Q: What chemical problem does this site on a bacterial acyl carrier protein pose for a nanobody?

A: It mixes greasy helix surfaces with loops bearing acidic side chains and exposed backbone. A binder has to cover the nonpolar parts without stranding polar groups away from water. All structures and binding effects here are model predictions, not experimental findings.

Q: The target sequence is MASTESKVRDLVNQHLSLDREPDFDVGLGESDVSSVDAVAFVKKVGEAFGVEIPAEQVAQFQNLRDLVNYLDSQAA

The starting nanobody is QVQLQESGGGLVQAGGSLRLSCTYSGQTSSILLIGWFRQAPGKERETVATILRPFGIIQYADAVKGRFTISRDNAKDTVYLEMNSLKPEDTAVYYCASVSVEDFFSGDYNWGQGTQVTVSS

Folding the sequences together gives this model.
Amino acid sequence: MASTESKVRDLVNQHLSLDREPDFDVGLGESDVSSVDAVAFVKKVGEAFGVEIPAEQVAQFQNLRDLVNYLDSQAA
Amino acid sequence: QVQLQESGGGLVQAGGSLRLSCTYSGQTSSILLIGWFRQAPGKERETVATILRPFGIIQYADAVKGRFTISRDNAKDTVYLEMNSLKPEDTAVYYCASVSVEDFFSGDYNWGQGTQVTVSS
């Protein structure tokens, strides 16, 4: 079955316009991704995994690895 | 609420450099975006540089790309704007601002008081 990282990578490809494959272990840095698109992306991830991601938690993700780890922690 | 305090503004000659600082305090755990904005006389306030805290996304206005650098020091709850190769058109009041996830789409930002930057020719 697809891993959490694999599912998140698919969502990145669908909803963010990155110039290259992201390194999940570092922050995205300077990017053409708008703040609106980034916030919408996190909402789309929550919807795809059936998880409510609290606003405080969203603000704490330093990189995509943190998001993947959070989603894994919410798995039953 | 989040409280923001800017410092570092002043008068500088064209080609010069300044470093602005903004300390933030209060309920900072839900800050989604923090950054620098500016307003020149007779003009609308415009975005200069922002850090979106999720995933560390940084954006710059086209007019400042390559000249300004935004950074943060989470240990000091401080965001900086390094301004290099300053031009007279950079003259403005510079504001530090933040917004929470809940307020992002409503535009209910928390604003500092502003610091004047004047670039003489």

With each chain numbered sequentially, rather than by an antibody scheme, how do they meet?

A: Mostly through the binder's CDR2. Its F55 nestles among target L28, F41, V42, F61, N63, L64 and L67, while the backbone of F55, G56 and I58 hydrogen-bonds to target loops. CDR1 and CDR3 touch the neighbouring helices. This is the first baseline, and every change is to the binder.

Q: Rate P54->R with G56->Y: helps, hurts, or neutral?

A: It hurts predicted binding badly. In CDR2, P54 rests against target V58, and G56 makes a backbone hydrogen bond with target G29. The variant has no reliably modelled placement. Two large side chains may crowd the loop, but their effects can't be separated.

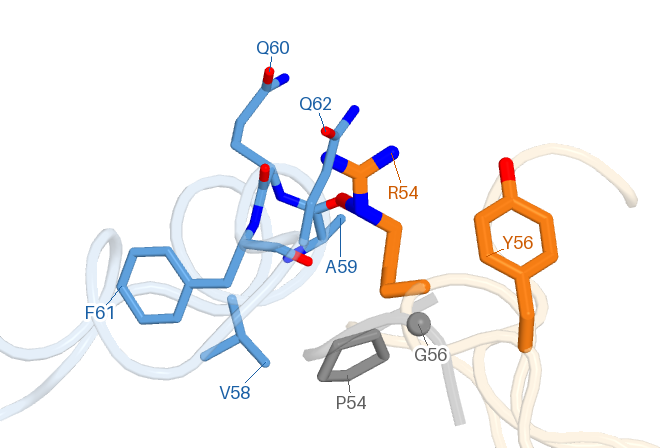
P54->R and G56->Y near target V58, A59 and F61, with old side chains gray, new ones orange and target residues blue. In every panel, a dashed line is a polar contact in that particular model; the text follows the consensus of the predictions, so the two can differ.

Q: Does I57->V weaken binding?

A: No, predicted binding looks unaffected. The shorter CDR2 side chain keeps target L28 but loses V33, and binder I58 loses its backbone bond to target S31. New contacts from binder L52 and Q59 to target V39, S34 and S35 may compensate. The baseline keeps I57.

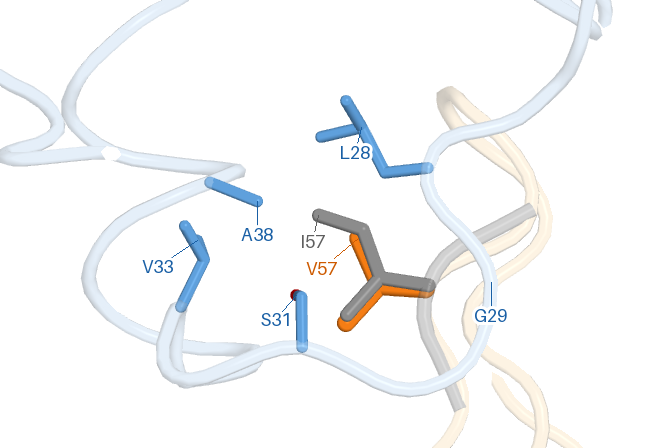
I57->V with target L28, V33 and A38.

Q: Does P54->Y with F104->W weaken the interaction between binder and target?

A: Yes, it weakens the predicted interaction. P54 originally meets target V58, and F104 in CDR3 covers target S35, V36 and V39. With both enlarged, the binder's position becomes uncertain, so no new contacts can be trusted. Either ring could be too bulky.

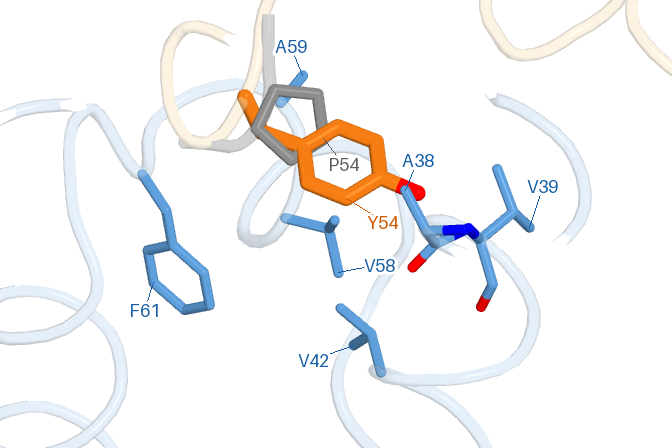
P54->Y with target V39, V42, V58 and A59.

Q: Claim: the variant with R53->Y and F55->K is a better binder than the baseline. Agree or disagree?

A: Disagree; it is predicted to bind far worse, and it has no dependable docked arrangement. R53 only grazes target A59, Q60 and F61, whereas F55 fills the nonpolar pocket. Putting a charged lysine there is the likelier cause, though neither change appears alone.

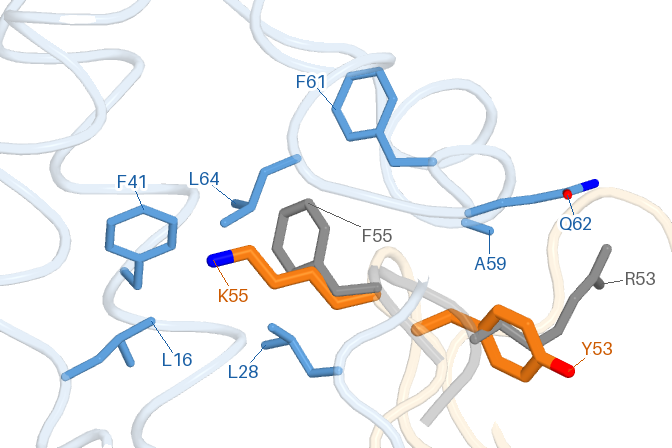
F55->K and R53->Y, laid onto the earlier design's pose, with target L28, F41, F61 and L64.

Q: Would I58->L be a step backward?

A: No, the prediction is more like standing still. Either CDR2 residue lies against target G29 and makes backbone hydrogen bonds with G29 and S31. Those bonds don't use the side chain, which may explain the indifference. The baseline stays.

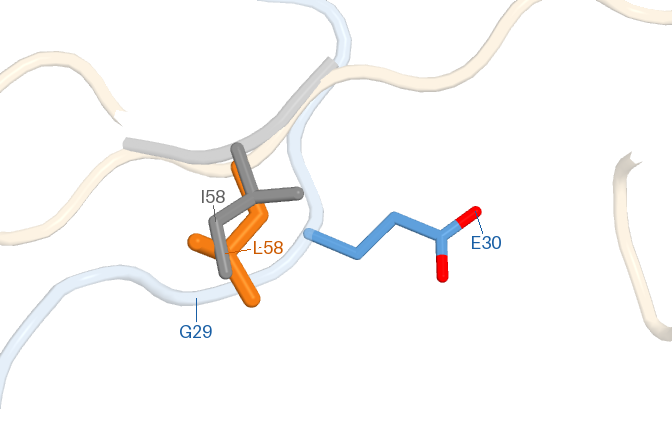
I58->L with target G29 and E30.

Q: Rate I58->L together with Q59->E as positive, negative, or null for affinity.

A: Positive, by prediction, and this design becomes the baseline. In CDR2, Q59 only skims target S31 through S34, but E59 hydrogen-bonds to target S35. L58 adds contact with target E30 while losing the S31 bond, and binder S29 switches its hydrogen bond from target Q60 to E56. Since I58->L alone is neutral, the glutamate probably supplies the gain, a carboxylate being a good acceptor for a serine hydroxyl.

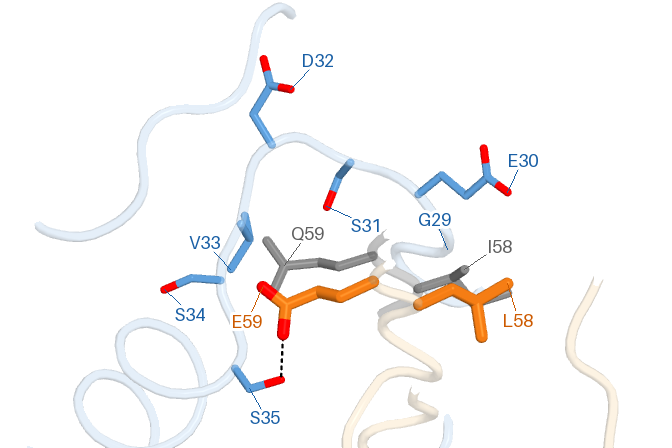
I58->L and Q59->E with target G29, E30, S34 and S35.

Q: Does P54->T help, hurt, or leave things neutral?

A: It helps greatly in the prediction, and is carried forward. Proline just leans on target V58 and A59, while threonine hydrogen-bonds to the V58 backbone. Proline has no donor to offer, so satisfying that backbone is a plausible reason. Binder L32 also reaches target A59, and binder E59 adds a bond to the target S35 backbone, though F55 loses target L67.

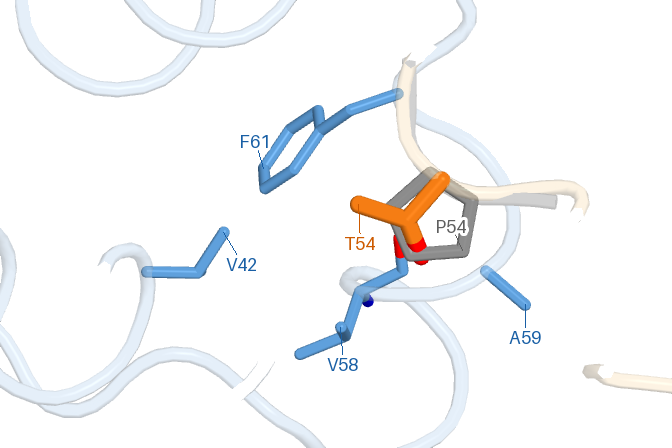
P54->T with target V42, V58, A59 and F61.

Q: Does G56->D weaken binding?

A: No, computed binding is about the same. Aspartate preserves glycine's backbone bond with target G29 and adds no contact, so its charge apparently finds nothing to work with. G56 stays.

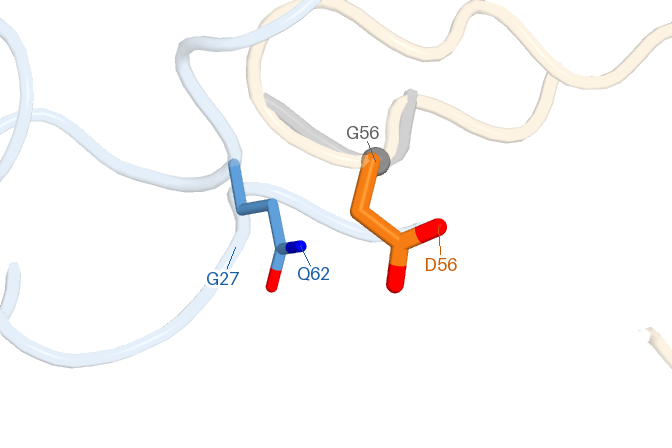
G56->D with target G27 and Q62.

Q: Does F105->H loosen the interaction?

A: No, the modelled interaction is essentially unaffected. F105 in CDR3 lies against target V39, which the more polar histidine hardly reaches. That contact seems to contribute little, and the baseline is unchanged.

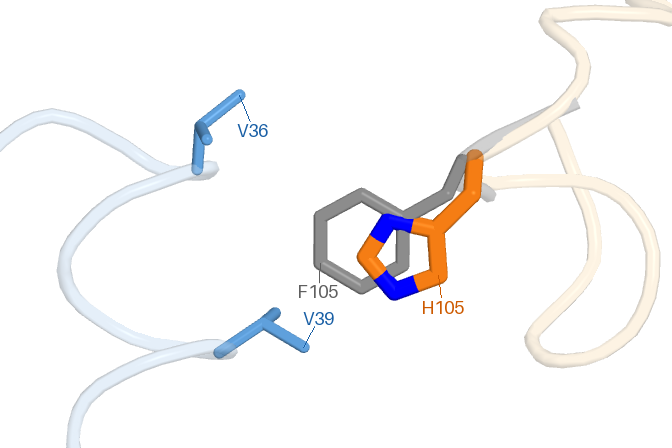
F105->H with target V36 and V39.

Q: Claim: E59->D with F105->V improves on the baseline. Agree or disagree?

A: Disagree; predicted binding is worse. E59 touches target S34 and hydrogen-bonds to both the side chain and backbone of S35. Aspartate, one carbon shorter, only brushes them. V105 loses target V39, but histidine there nearly does too without penalty, so the shortened acid is the stronger suspect.

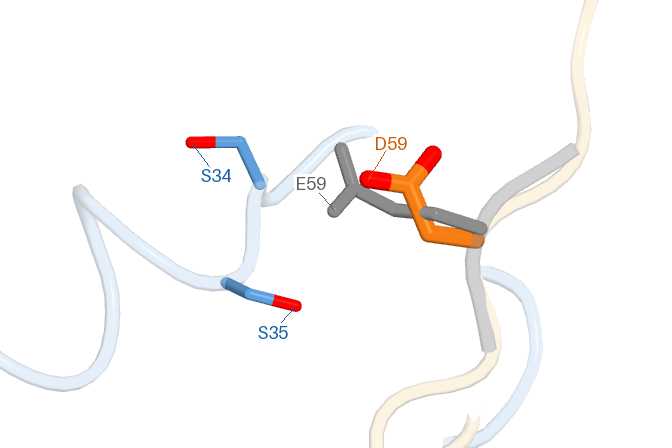
E59->D with target S34 and S35.

Q: Would L52->A with V101->L be a step backward?

A: Yes, predicted binding worsens sharply. L52 in CDR2 covers target S35 and V39, while alanine scarcely meets S35. In CDR3, L101 extends beyond target A55 to V39 and V58. Binder F55 and I57 gain contacts too, but binder L32 loses target A59 and F104 loses V39. A gap at 52 or crowding at 101 could each be responsible.

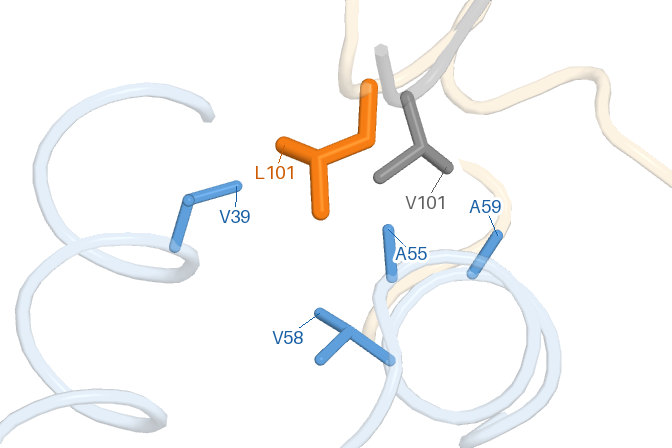
V101->L with target V39, A55, V58 and A59.

Q: Is T54->I positive, negative, or null for affinity?

A: Strongly negative, according to the prediction. Isoleucine makes nonpolar contact with target V39 and V58 but gives up the hydrogen bond to the V58 backbone. Both side chains branch at the same carbon, which suggests that threonine's hydroxyl and smaller size are what suit this spot.

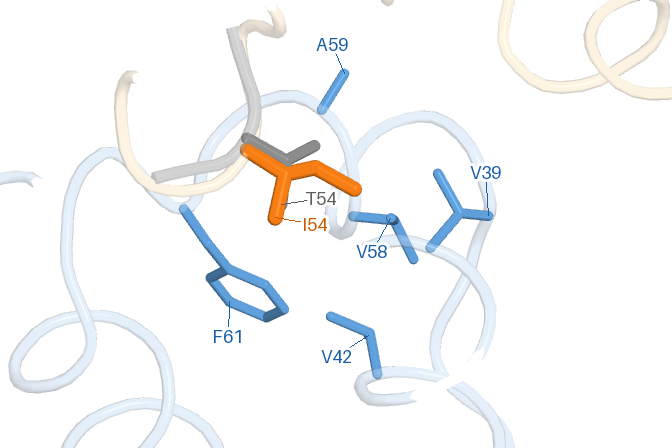
T54->I with target V39, V42, V58 and A59.

Q: Rate L32->S with L58->V: helps, hurts, or neutral?

A: It hurts predicted binding. L32 in CDR1 touches target A59, and serine finds no lasting partner. V58 on the binder keeps leucine's contacts with target G29 and E30. Elsewhere, binder I57 gains target A38 and F55 loses target F41. Lost nonpolar cover at 32 is a reasonable guess, but the pair leaves it unsettled.

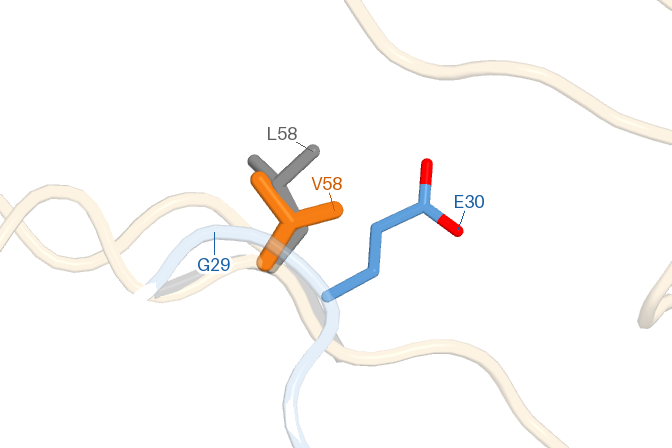
L58->V with target G29 and E30.

Q: Does F105->L weaken binding?

A: No, it looks unaffected in the prediction. Leucine gives up the ring's contact with target V39 and settles on nothing else, again suggesting that this position is peripheral. F105 remains.

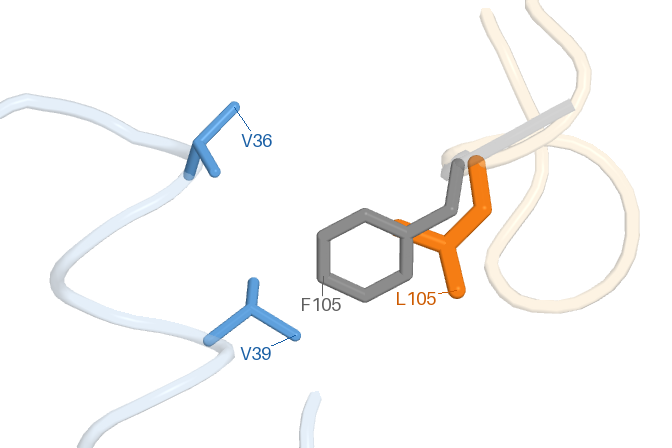
F105->L with target V36 and V39.

Q: Does G56->A weaken the hold on the target?

A: No, the expected interaction is essentially the same. The backbone bond with target G29 survives the added methyl, as it does with aspartate, so glycine seems dispensable here. The baseline still keeps it.

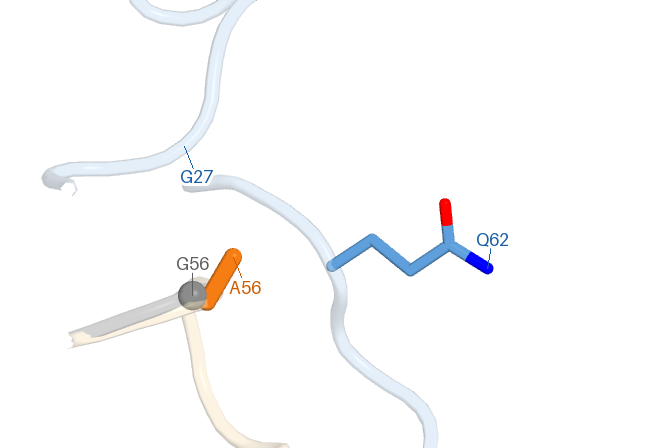
G56->A with target G27 and Q62.

Q: Claim: the L52->Y variant binds better than the baseline. Agree or disagree?

A: Disagree; it binds far worse in the model. Tyrosine keeps target S35 and trades V39 for A38, while binder F104 loses target S35, V36 and V39 altogether. The bigger ring probably displaces that part of CDR3. New contacts from binder R53, T54 and F55 to target Q60, V58 and L67 don't appear to make up for it.

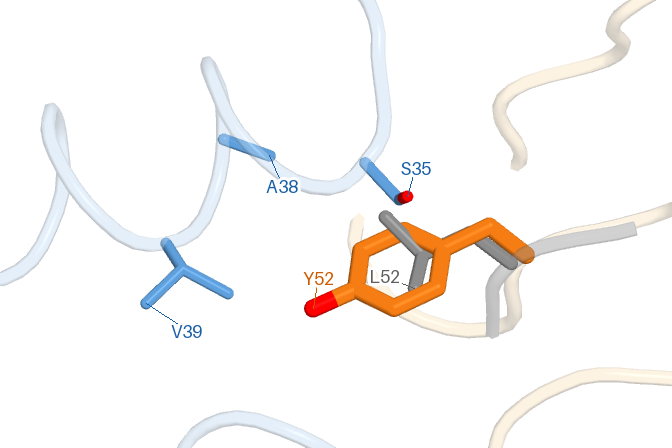
L52->Y with target S35, A38 and V39.

Q: Would L32->F be a step backward?

A: No, it is a predicted step forward, and it is kept. Leucine touches only target A59, whereas phenylalanine spans A59 and V39, plausibly covering more greasy helix surface. Binder L52 and F104 give up target V39, and I57 gains target A38. Binder K65 also forms a salt bridge with target D32, although binder E102 comes near the like charge of target E56. The gain may therefore extend beyond the ring itself.

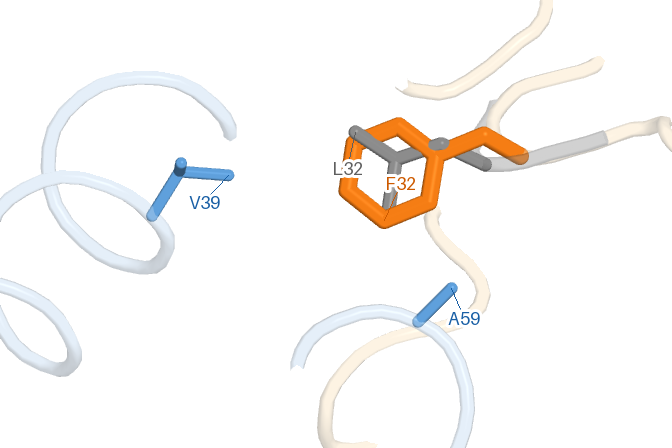
L32->F with target V39 and A59.

Q: Which design is best overall?

A: The one carrying L32->F, P54->T, I58->L and Q59->E. It is predicted to bind far better than the start, with a confidently modelled interface.

Its sequence is QVQLQESGGGLVQAGGSLRLSCTYSGQTSSIFLIGWFRQAPGKERETVATILRTFGILEYADAVKGRFTISRDNAKDTVYLEMNSLKPEDTAVYYCASVSVEDFFSGDYNWGQGTQVTVSS

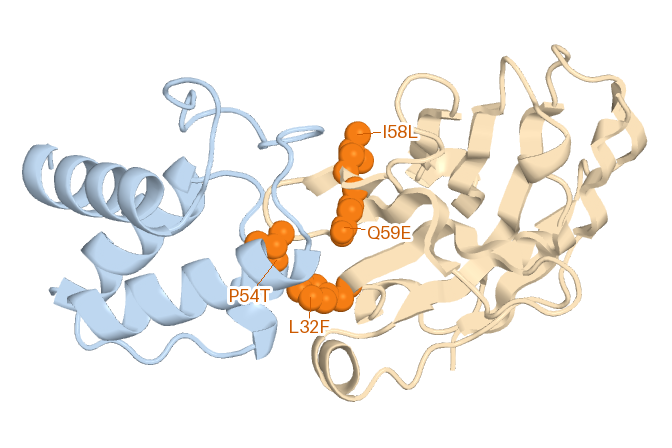
The final complex, with the target pale blue, the binder pale orange and side chains that differ from the start as orange spheres.

Q: What does this target want from a binder?

A: The predictions favor a CDR2 that holds F55 in the nonpolar pocket around target L28, V42, F61 and L64, with backbone bonds to target L28, G29 and F61. They favor a small hydrogen-bond donor at binder position 54 for the target V58 backbone, and a glutamate at 59 long enough to reach target S35. A nonpolar ring at binder 32 suits target V39 and A59, and a medium-sized leucine at 52 leaves room for F104.

Binder positions 56, 57, 58 and 105 tolerate the modest single changes tried. The predictions argue against isoleucine at 54 and tyrosine at 52. Less firmly, because those changes come in pairs, they discourage bulky residues at 54, a charge at 55, and shorter side chains at 32, 52 or 59.